Designing a minibinder for acyl carrier protein

The target is acyl carrier protein from Bacillota: MQDVFDQVSRIVARILRVEESRVRPDSRFKQDLGADSINLVEIAMAIEQEFDITLEDEEVANITTVDAAVSYILRRT

The starting minibinder is: SNSPNSAVVRRYKRRLYDILRSFDREVERVDEAGLPEEVARRERRRLFERYAREIDALAREADREADPEERRVISRVARFIKAALREAAA

Folding the sequences together gives this model.
Amino acid sequence: MQDVFDQVSRIVARILRVEESRVRPDSRFKQDLGADSINLVEIAMAIEQEFDITLEDEEVANITTVDAAVSYILRRT
Amino acid sequence: SNSPNSAVVRRYKRRLYDILRSFDREVERVDEAGLPEEVARRERRRLFERYAREIDALAREADREADPEERRVISRVARFIKAALREAAA
Repeated sequence: MQDVFDQVSRIVARILRVEESRVRPDSRFKQDLGADSINLVEIAMAIEQEFDITLEDEEVANITTVDAAVSYILRRT
Repeated sequence: SNSPNSAVVRRYKRRLYDILRSFDREVERVDEAGLPEEVARRERRRLFERYAREIDALAREADREADPEERRVISRVARFIKAALREAAA
């Protein structure tokens, strides 16, 4: 759980060019961290590769916060 | 392999991201138009369908040029871009 959060936080920080300490579980990708649509695509691809999972199209719409991403990953690994 | 950062992958990714940027601008114009929500939703869906077809056409073009690993990457980008379009049109 914490390991998954740390891994997601590093991905998000790298792609969005924010300090890792700014990434919190309740952070919203767009509203809180400033992600645009391209950033979200890049984050999604990085998550698939890092965790060796498939993000289903229907599920991507629901992954709007960091903790939603972490929860999804945990259900799939 | 030539893998996720080959020149072919970079070129098709750029074209795909340009499509996403254009779609985002058009959706913004719809949202700023002051339309009734039902009408705005219908217009965003129409934009989604049009741009999704453009993305599919571009992915098919890439199939003729890209090797198998490059095709996998480009198809994955195209899939995620369509998902982003679907979310923005919802």

All structures and outcomes here are computational predictions, and no effect on binding has been measured by experiment.

1. In the model, does swapping the binder's Arg86 to Ile tighten or loosen the complex? It loosens the modelled complex. Arg86, on the binder's third helix, forms a salt bridge with the target's Asp57. Ile has no charge to offer and finds no lasting contact in exchange, which probably explains the loss. The starting design remains our reference, the best design so far.

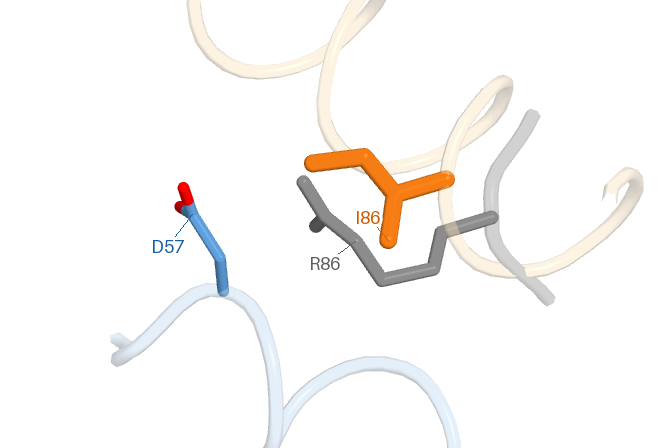
Arg86 to Ile near the target's Asp57, with the old side chain in gray, the new one in orange and the target in blue. Here and below, any dashes link polar atoms that lie close in one sampled model; the discussion ignores those that don't recur across predictions.

2. Is the Arg60 to Glu mutant predicted to bind more tightly than the reference? No, about as tightly. This binder position lies on the second helix, where neither Arg nor Glu keeps in touch with the target. Even a reversal of charge seems to matter little there, and we keep Arg60.

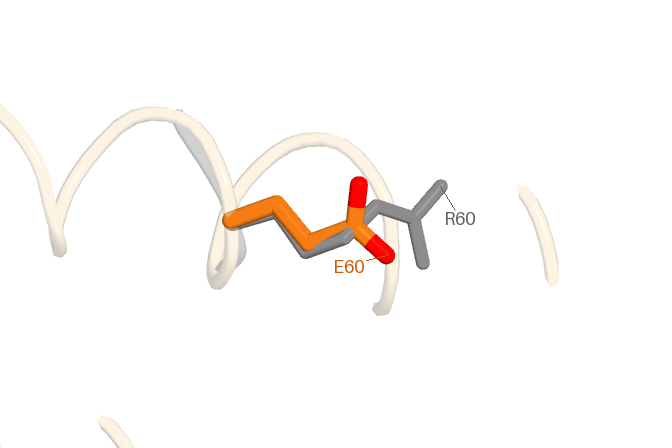
Arg60 to Glu, with no target residue near enough to be drawn.

3. We want a binder at least as good as the reference, so does Ala83 to Met clear that bar? Yes, and in the prediction it surpasses it. Ala83, on the third helix, only grazes the target's Asp57 and Val60, whereas Met rests against both. The longer nonpolar side chain probably fills space that Ala leaves empty, although the binder's Phe80 gives up its own contact with Val60. This mutant becomes the reference.

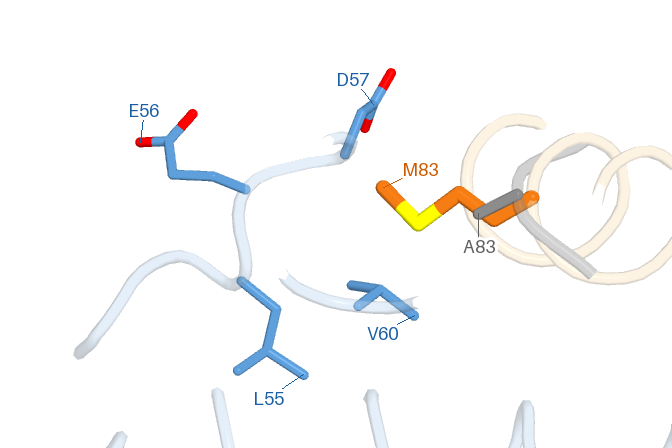
Ala83 to Met beside the target's Leu55, Glu56, Asp57 and Val60.

4. What happens to predicted affinity when we swap Arg76 to Glu? It holds about steady. Arg76, also on the third helix, pairs with the target's Glu48, and the swap replaces that salt bridge with two negative charges close together. We might expect a penalty, and the contacts do not explain its absence. With nothing gained, Arg76 stays.

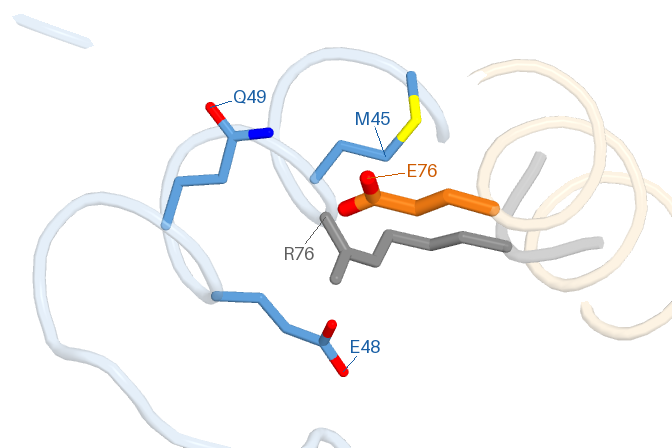
Arg76 to Glu with the target's Met45, Glu48 and Gln49.

5. Is the Phe80 to Lys mutant a better binder than the reference? No, it is predicted to be a far poorer one. The ring of Phe80 extends from the third helix into a largely nonpolar patch made by the target's Val41, Ala44, Met45, Glu48 and Leu55. With Lys, the model cannot place the binder reliably. Losing the ring and bringing a charge into this greasy site are both plausible causes, and we keep Phe80.

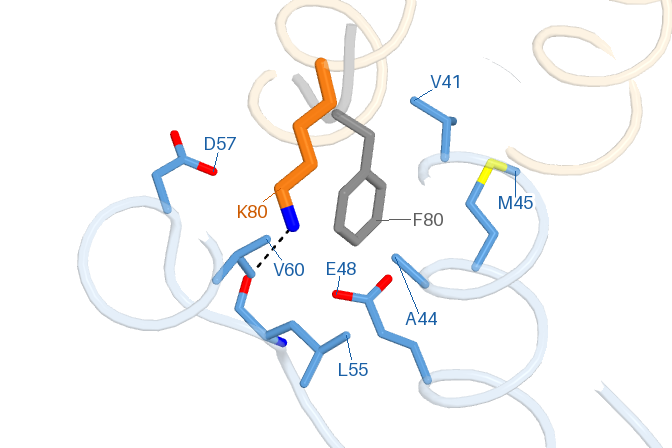
Phe80 to Lys among the target's Val41, Ala44, Met45, Glu48, Leu55, Asp57 and Val60.

6. Is the interaction likely to be reinforced by Glu87 to Met? No, the model suggests it is undermined. Near the end of the third helix, Glu87 leans on the target's Ala61, and Met reaches Val60 as well. Meanwhile, the binder's Phe80 loses touch with the target's Val41. An added contact at the edge may thus cost a more useful one at the centre, and the swap is dropped.

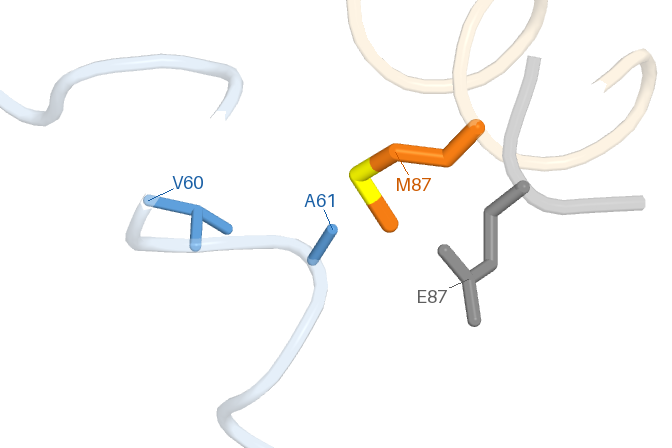
Glu87 to Met next to the target's Val60 and Ala61.

7. Does Arg76 to His tighten or loosen the modelled complex? It loosens it greatly. Arg76 has its salt bridge to the target's Glu48, while the His mutant yields no dependable arrangement of the two proteins. The missing bridge cannot be the whole explanation, since Glu removes it too without apparent harm. A ring may fit here less well than a flexible chain, but that is a guess. We keep Arg76.

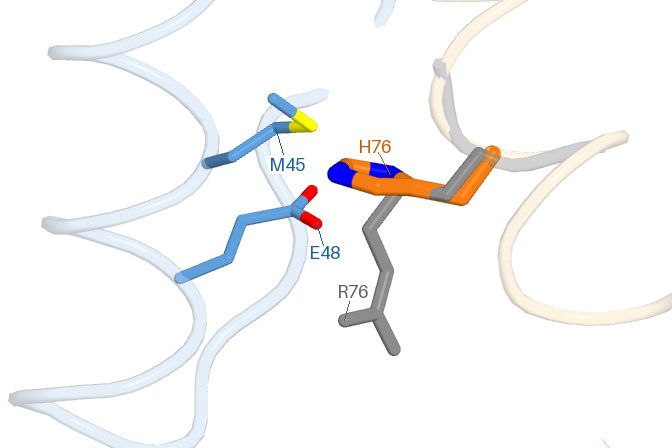
Arg76 to His, laid onto the earlier design's pose, with the target's Met45 and Glu48.

8. Do we expect the Arg79 to His mutant to bind more tightly than the reference? Yes, it is predicted to bind much more tightly. From the third helix, Arg79 forms salt bridges with the target's Glu48 and Asp57 and a hydrogen bond to the backbone of Leu55. His makes just a hydrogen bond to Asp57, but the binder's Arg76 now takes over the bond to Leu55. Perhaps the smaller residue relieves crowding between two arginines and lets the remaining one settle in. This mutant, with Met83 and His79, is the new reference.

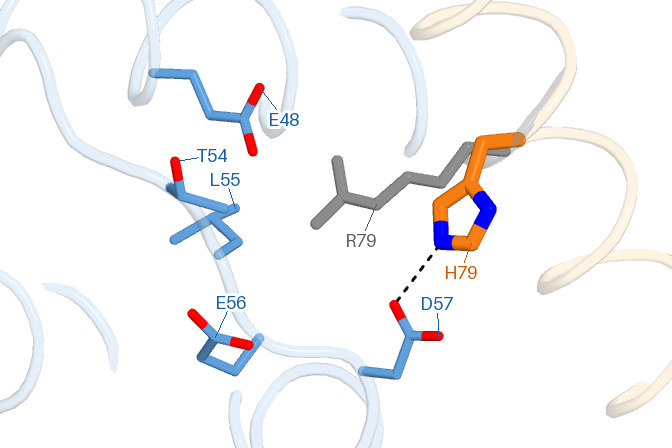
Arg79 to His with the target's Glu48, Thr54, Leu55, Glu56 and Asp57.

9. Does Tyr17 to Arg at least match the reference? No, the prediction falls far short. Tyr17, on the binder's first helix, lies across the target's Ile38, Val41 and Glu42. Arg still touches Ile38 and forms a salt bridge with the target's Asp36, but the binder shifts. Its Lys13 and Arg76 pick up contacts, while its Leu20 leaves Ser37 and Ile38 and its Arg21 leaves Ile38. The broad aromatic ring seems to seat this helix in a way that a new charge pair cannot, so Tyr17 stays.

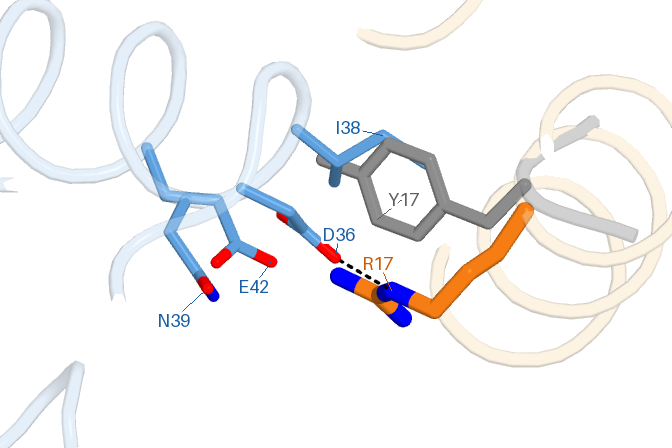
Tyr17 to Arg, with the old binder laid onto the new pose, near the target's Asp36, Ile38, Asn39 and Glu42.

10. How does computed affinity respond when we swap Met83 to Leu? It rises. Both side chains sit against the target's Asp57 and Val60, and with Leu present the binder's His79 also nestles against Asp57. Leu is more compact and less flexible than Met, so it may fill the same space while letting its neighbour lie closer. The reference now carries His79 and Leu83.

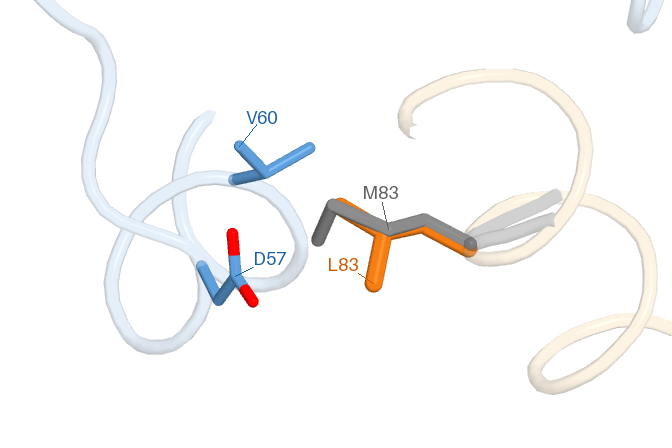
Met83 to Leu against the target's Asp57 and Val60.

11. Does His79 to Leu give us a better binder than the reference? No, a poorer one, according to the model. His79 both touches the target's Asp57 and forms a hydrogen bond with it. Leu preserves the touch, but its hydrocarbon side chain cannot make the bond. The carboxylate of Asp57 apparently favors a polar partner here, and we keep His79.

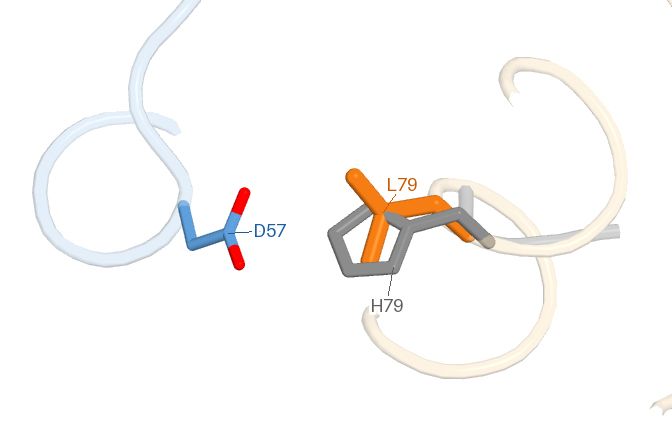
His79 to Leu beside the target's Asp57.

12. Is Arg21 to Gln likely to strengthen the interaction? No, it is predicted to leave it much as it is. Arg21, on the first helix, rests on the target's Ile38, and Gln does the same. That contact probably depends on the carbon stretch the two side chains share, with little need for a charged tip. The reference keeps Arg21.

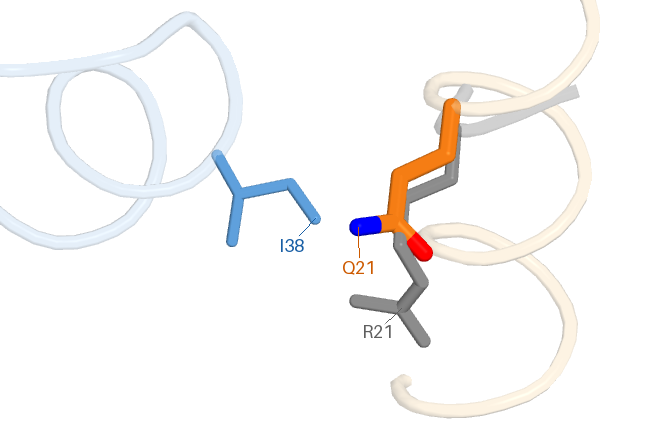
Arg21 to Gln next to the target's Ile38.

13. In the model, is the complex tighter or looser after Phe80 to Ile? It is far looser. Ile still meets the target's Val41, Ala44 and Met45, but lacks the contacts Phe makes with Glu48 and Leu55. The binder's Arg76 gains some packing against Glu48, evidently too little to compensate. Being nonpolar seems insufficient without the reach of the flat ring, so Phe80 stays.

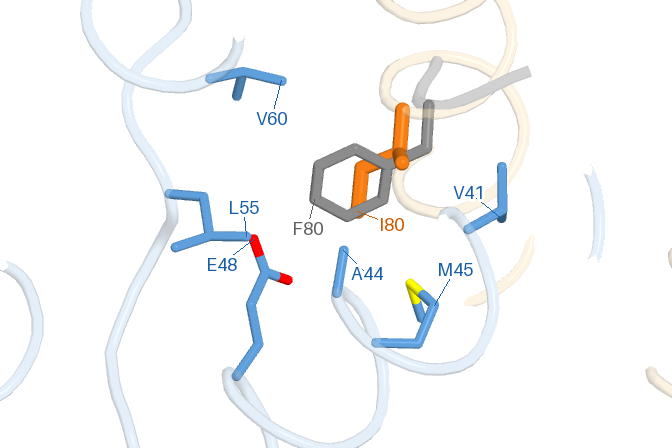
Phe80 to Ile among the target's Val41, Ala44, Met45, Glu48, Leu55 and Val60.

14. Should the Leu83 to Phe mutant bind more tightly than the reference? No, it is predicted to bind far less tightly. Phe keeps Leu's contacts with the target's Asp57 and Val60 and adds Ala61, while the binder's Arg76 comes to lean on Glu48. However, His79 no longer lies snugly against Asp57. The site seems to want more bulk than Ala but less than a rigid aromatic ring, and we keep Leu83.

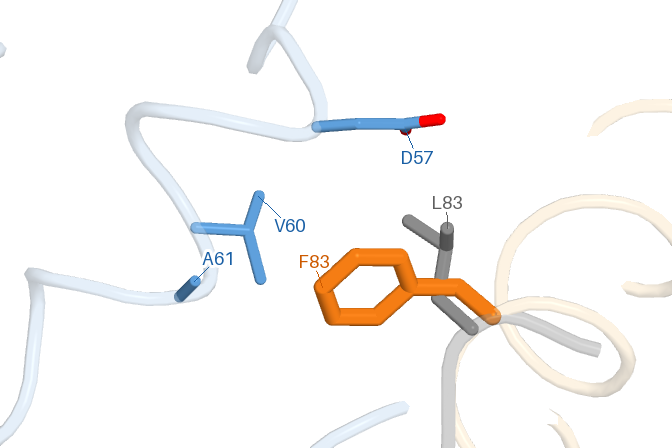
Leu83 to Phe with the target's Asp57, Val60 and Ala61.

15. If the reference sets the bar, does Val77 to Asn clear it? No, in the model it falls far short. Val77, on the third helix, makes a nonpolar contact with the target's Met45. With Asn, no convincing docked structure emerges, so we have no new contacts to inspect. A polar amide is probably a poor partner for Met45, and Asn also tends to destabilize helices. Val77 is retained.

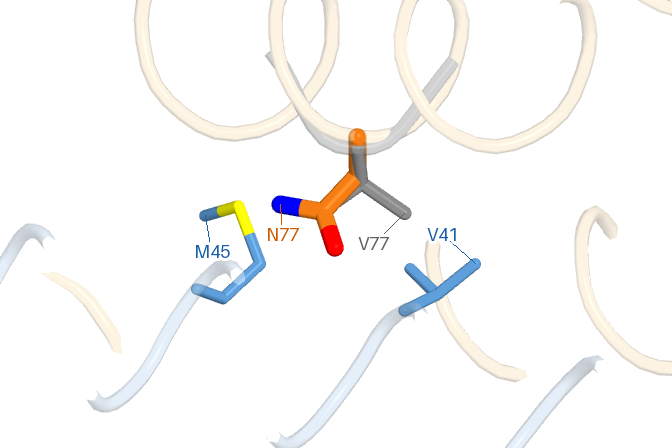
Val77 to Asn, laid onto the earlier design's pose, with the target's Val41 and Met45.

16. What becomes of predicted affinity with Arg76 to Leu? It falls sharply. In the current reference, Arg76 lies along the target's Met45, pairs with Glu48 and donates a hydrogen bond to the backbone of Leu55. Leu keeps only the Met45 contact, and the binder's His79 loses its packing against Asp57. Glu was tolerated here, but that was with Arg79 still present, so Arg76 may matter more now that it has inherited the backbone bond. We keep it.

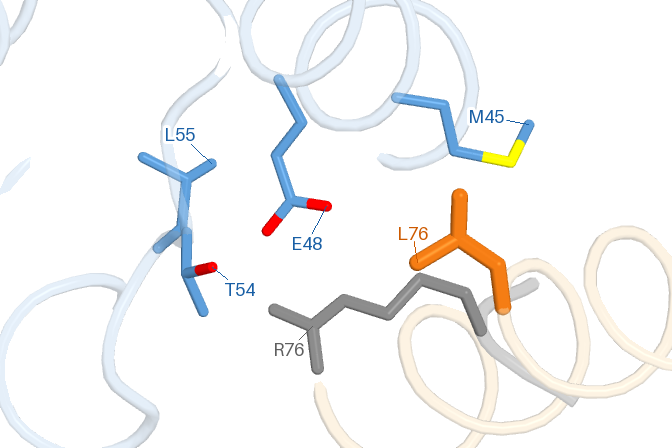
Arg76 to Leu with the target's Met45, Glu48, Thr54 and Leu55.

17. Is the Phe80 to Trp mutant the better binder when set against the reference? No, it is expected to be far poorer. Trp retains the target's Val41, Ala44 and Leu55 and reaches Val60, but loses Met45 and Glu48. The larger ring system apparently cannot sit the way Phe does. Taken with Lys and Ile, this suggests a site that is particular about shape as well as chemistry, and Phe80 stays.

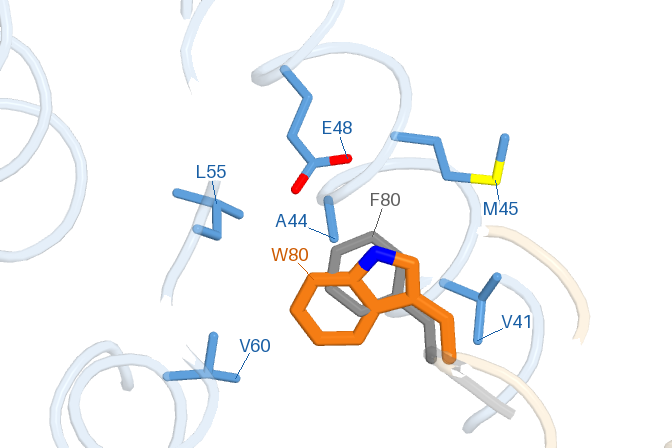
Phe80 to Trp among the target's Val41, Ala44, Met45, Glu48, Leu55 and Val60.

18. Is Arg76 to Phe likely to reinforce the interaction? No, it is predicted to undermine it severely. Arg's links to the target's Met45, Glu48 and Leu55 backbone give way to a ring lying against Leu55, Glu56, Asp57 and Val60, and the binder moves. Its Lys13, Leu20 and Asp24 find new partners in Glu48, Val41 and Ile38, respectively. But its Tyr17 leaves Ile38, Leu20 leaves Ser37, and Val77 leaves Met45. The ring seems to be accommodated only by unseating both contact helices, so the reference stands.

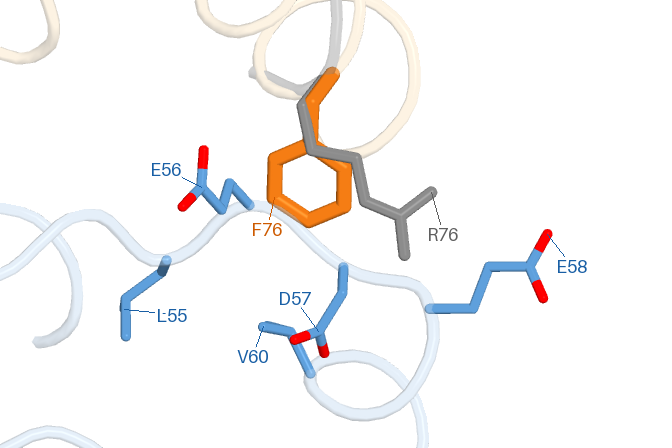
Arg76 to Phe, with the old binder laid onto the new pose, near the target's Leu55, Glu56, Asp57, Glu58 and Val60.

The best design overall is mutant 10, which differs from the start by Arg79 to His and Ala83 to Leu. It is predicted to bind far better than the starting design, and its interface is modelled with confidence.

Its sequence is: SNSPNSAVVRRYKRRLYDILRSFDREVERVDEAGLPEEVARRERRRLFERYAREIDALAREADREADPEERRVISRVAHFIKLALREAAA

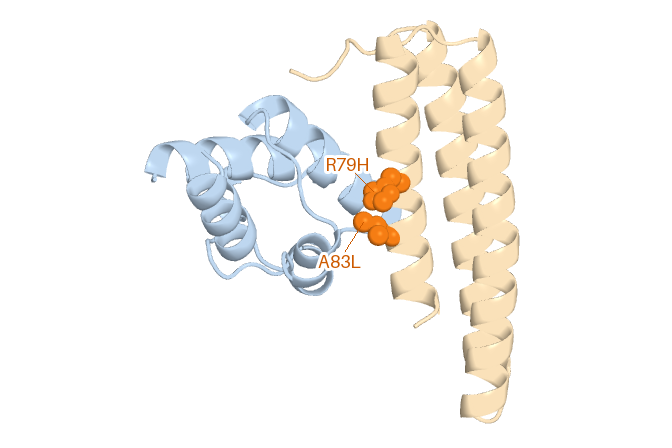
The whole final complex, with the target in pale blue, the binder in pale orange and the side chains that differ from the start as orange spheres.

So what does this target want from a binder? The predictions favor a closely fitted nonpolar centre. On the binder's third helix, that means Phe80 in the patch around the target's Val41, Ala44, Met45 and Leu55, Val77 against Met45, and a medium-sized aliphatic residue at 83, preferably Leu, against Asp57 and Val60. On the first helix they favor the aromatic Tyr17 over the target's Ile38, Val41 and Glu42, while position 21 accepts Arg or Gln. The binder's Leu20, Asp24 and Ile81 also touch the target, but their importance is untested.

Around that centre, the predictions favor well-placed polar groups: His79 bonding to the target's Asp57, and Arg76 reaching Glu48 and the backbone of Leu55. Arg86 and Glu87 are best left alone on the evidence of one swap each, though neither is among the final design's main contacts. The changes to avoid are Lys, Ile or Trp at 80, Asn at 77, Arg at 17, Phe at 83, Leu at 79, and His, Leu or Phe at 76. Extra contacts or salt bridges are no guarantee of better predicted binding, particularly when they dislodge their neighbours.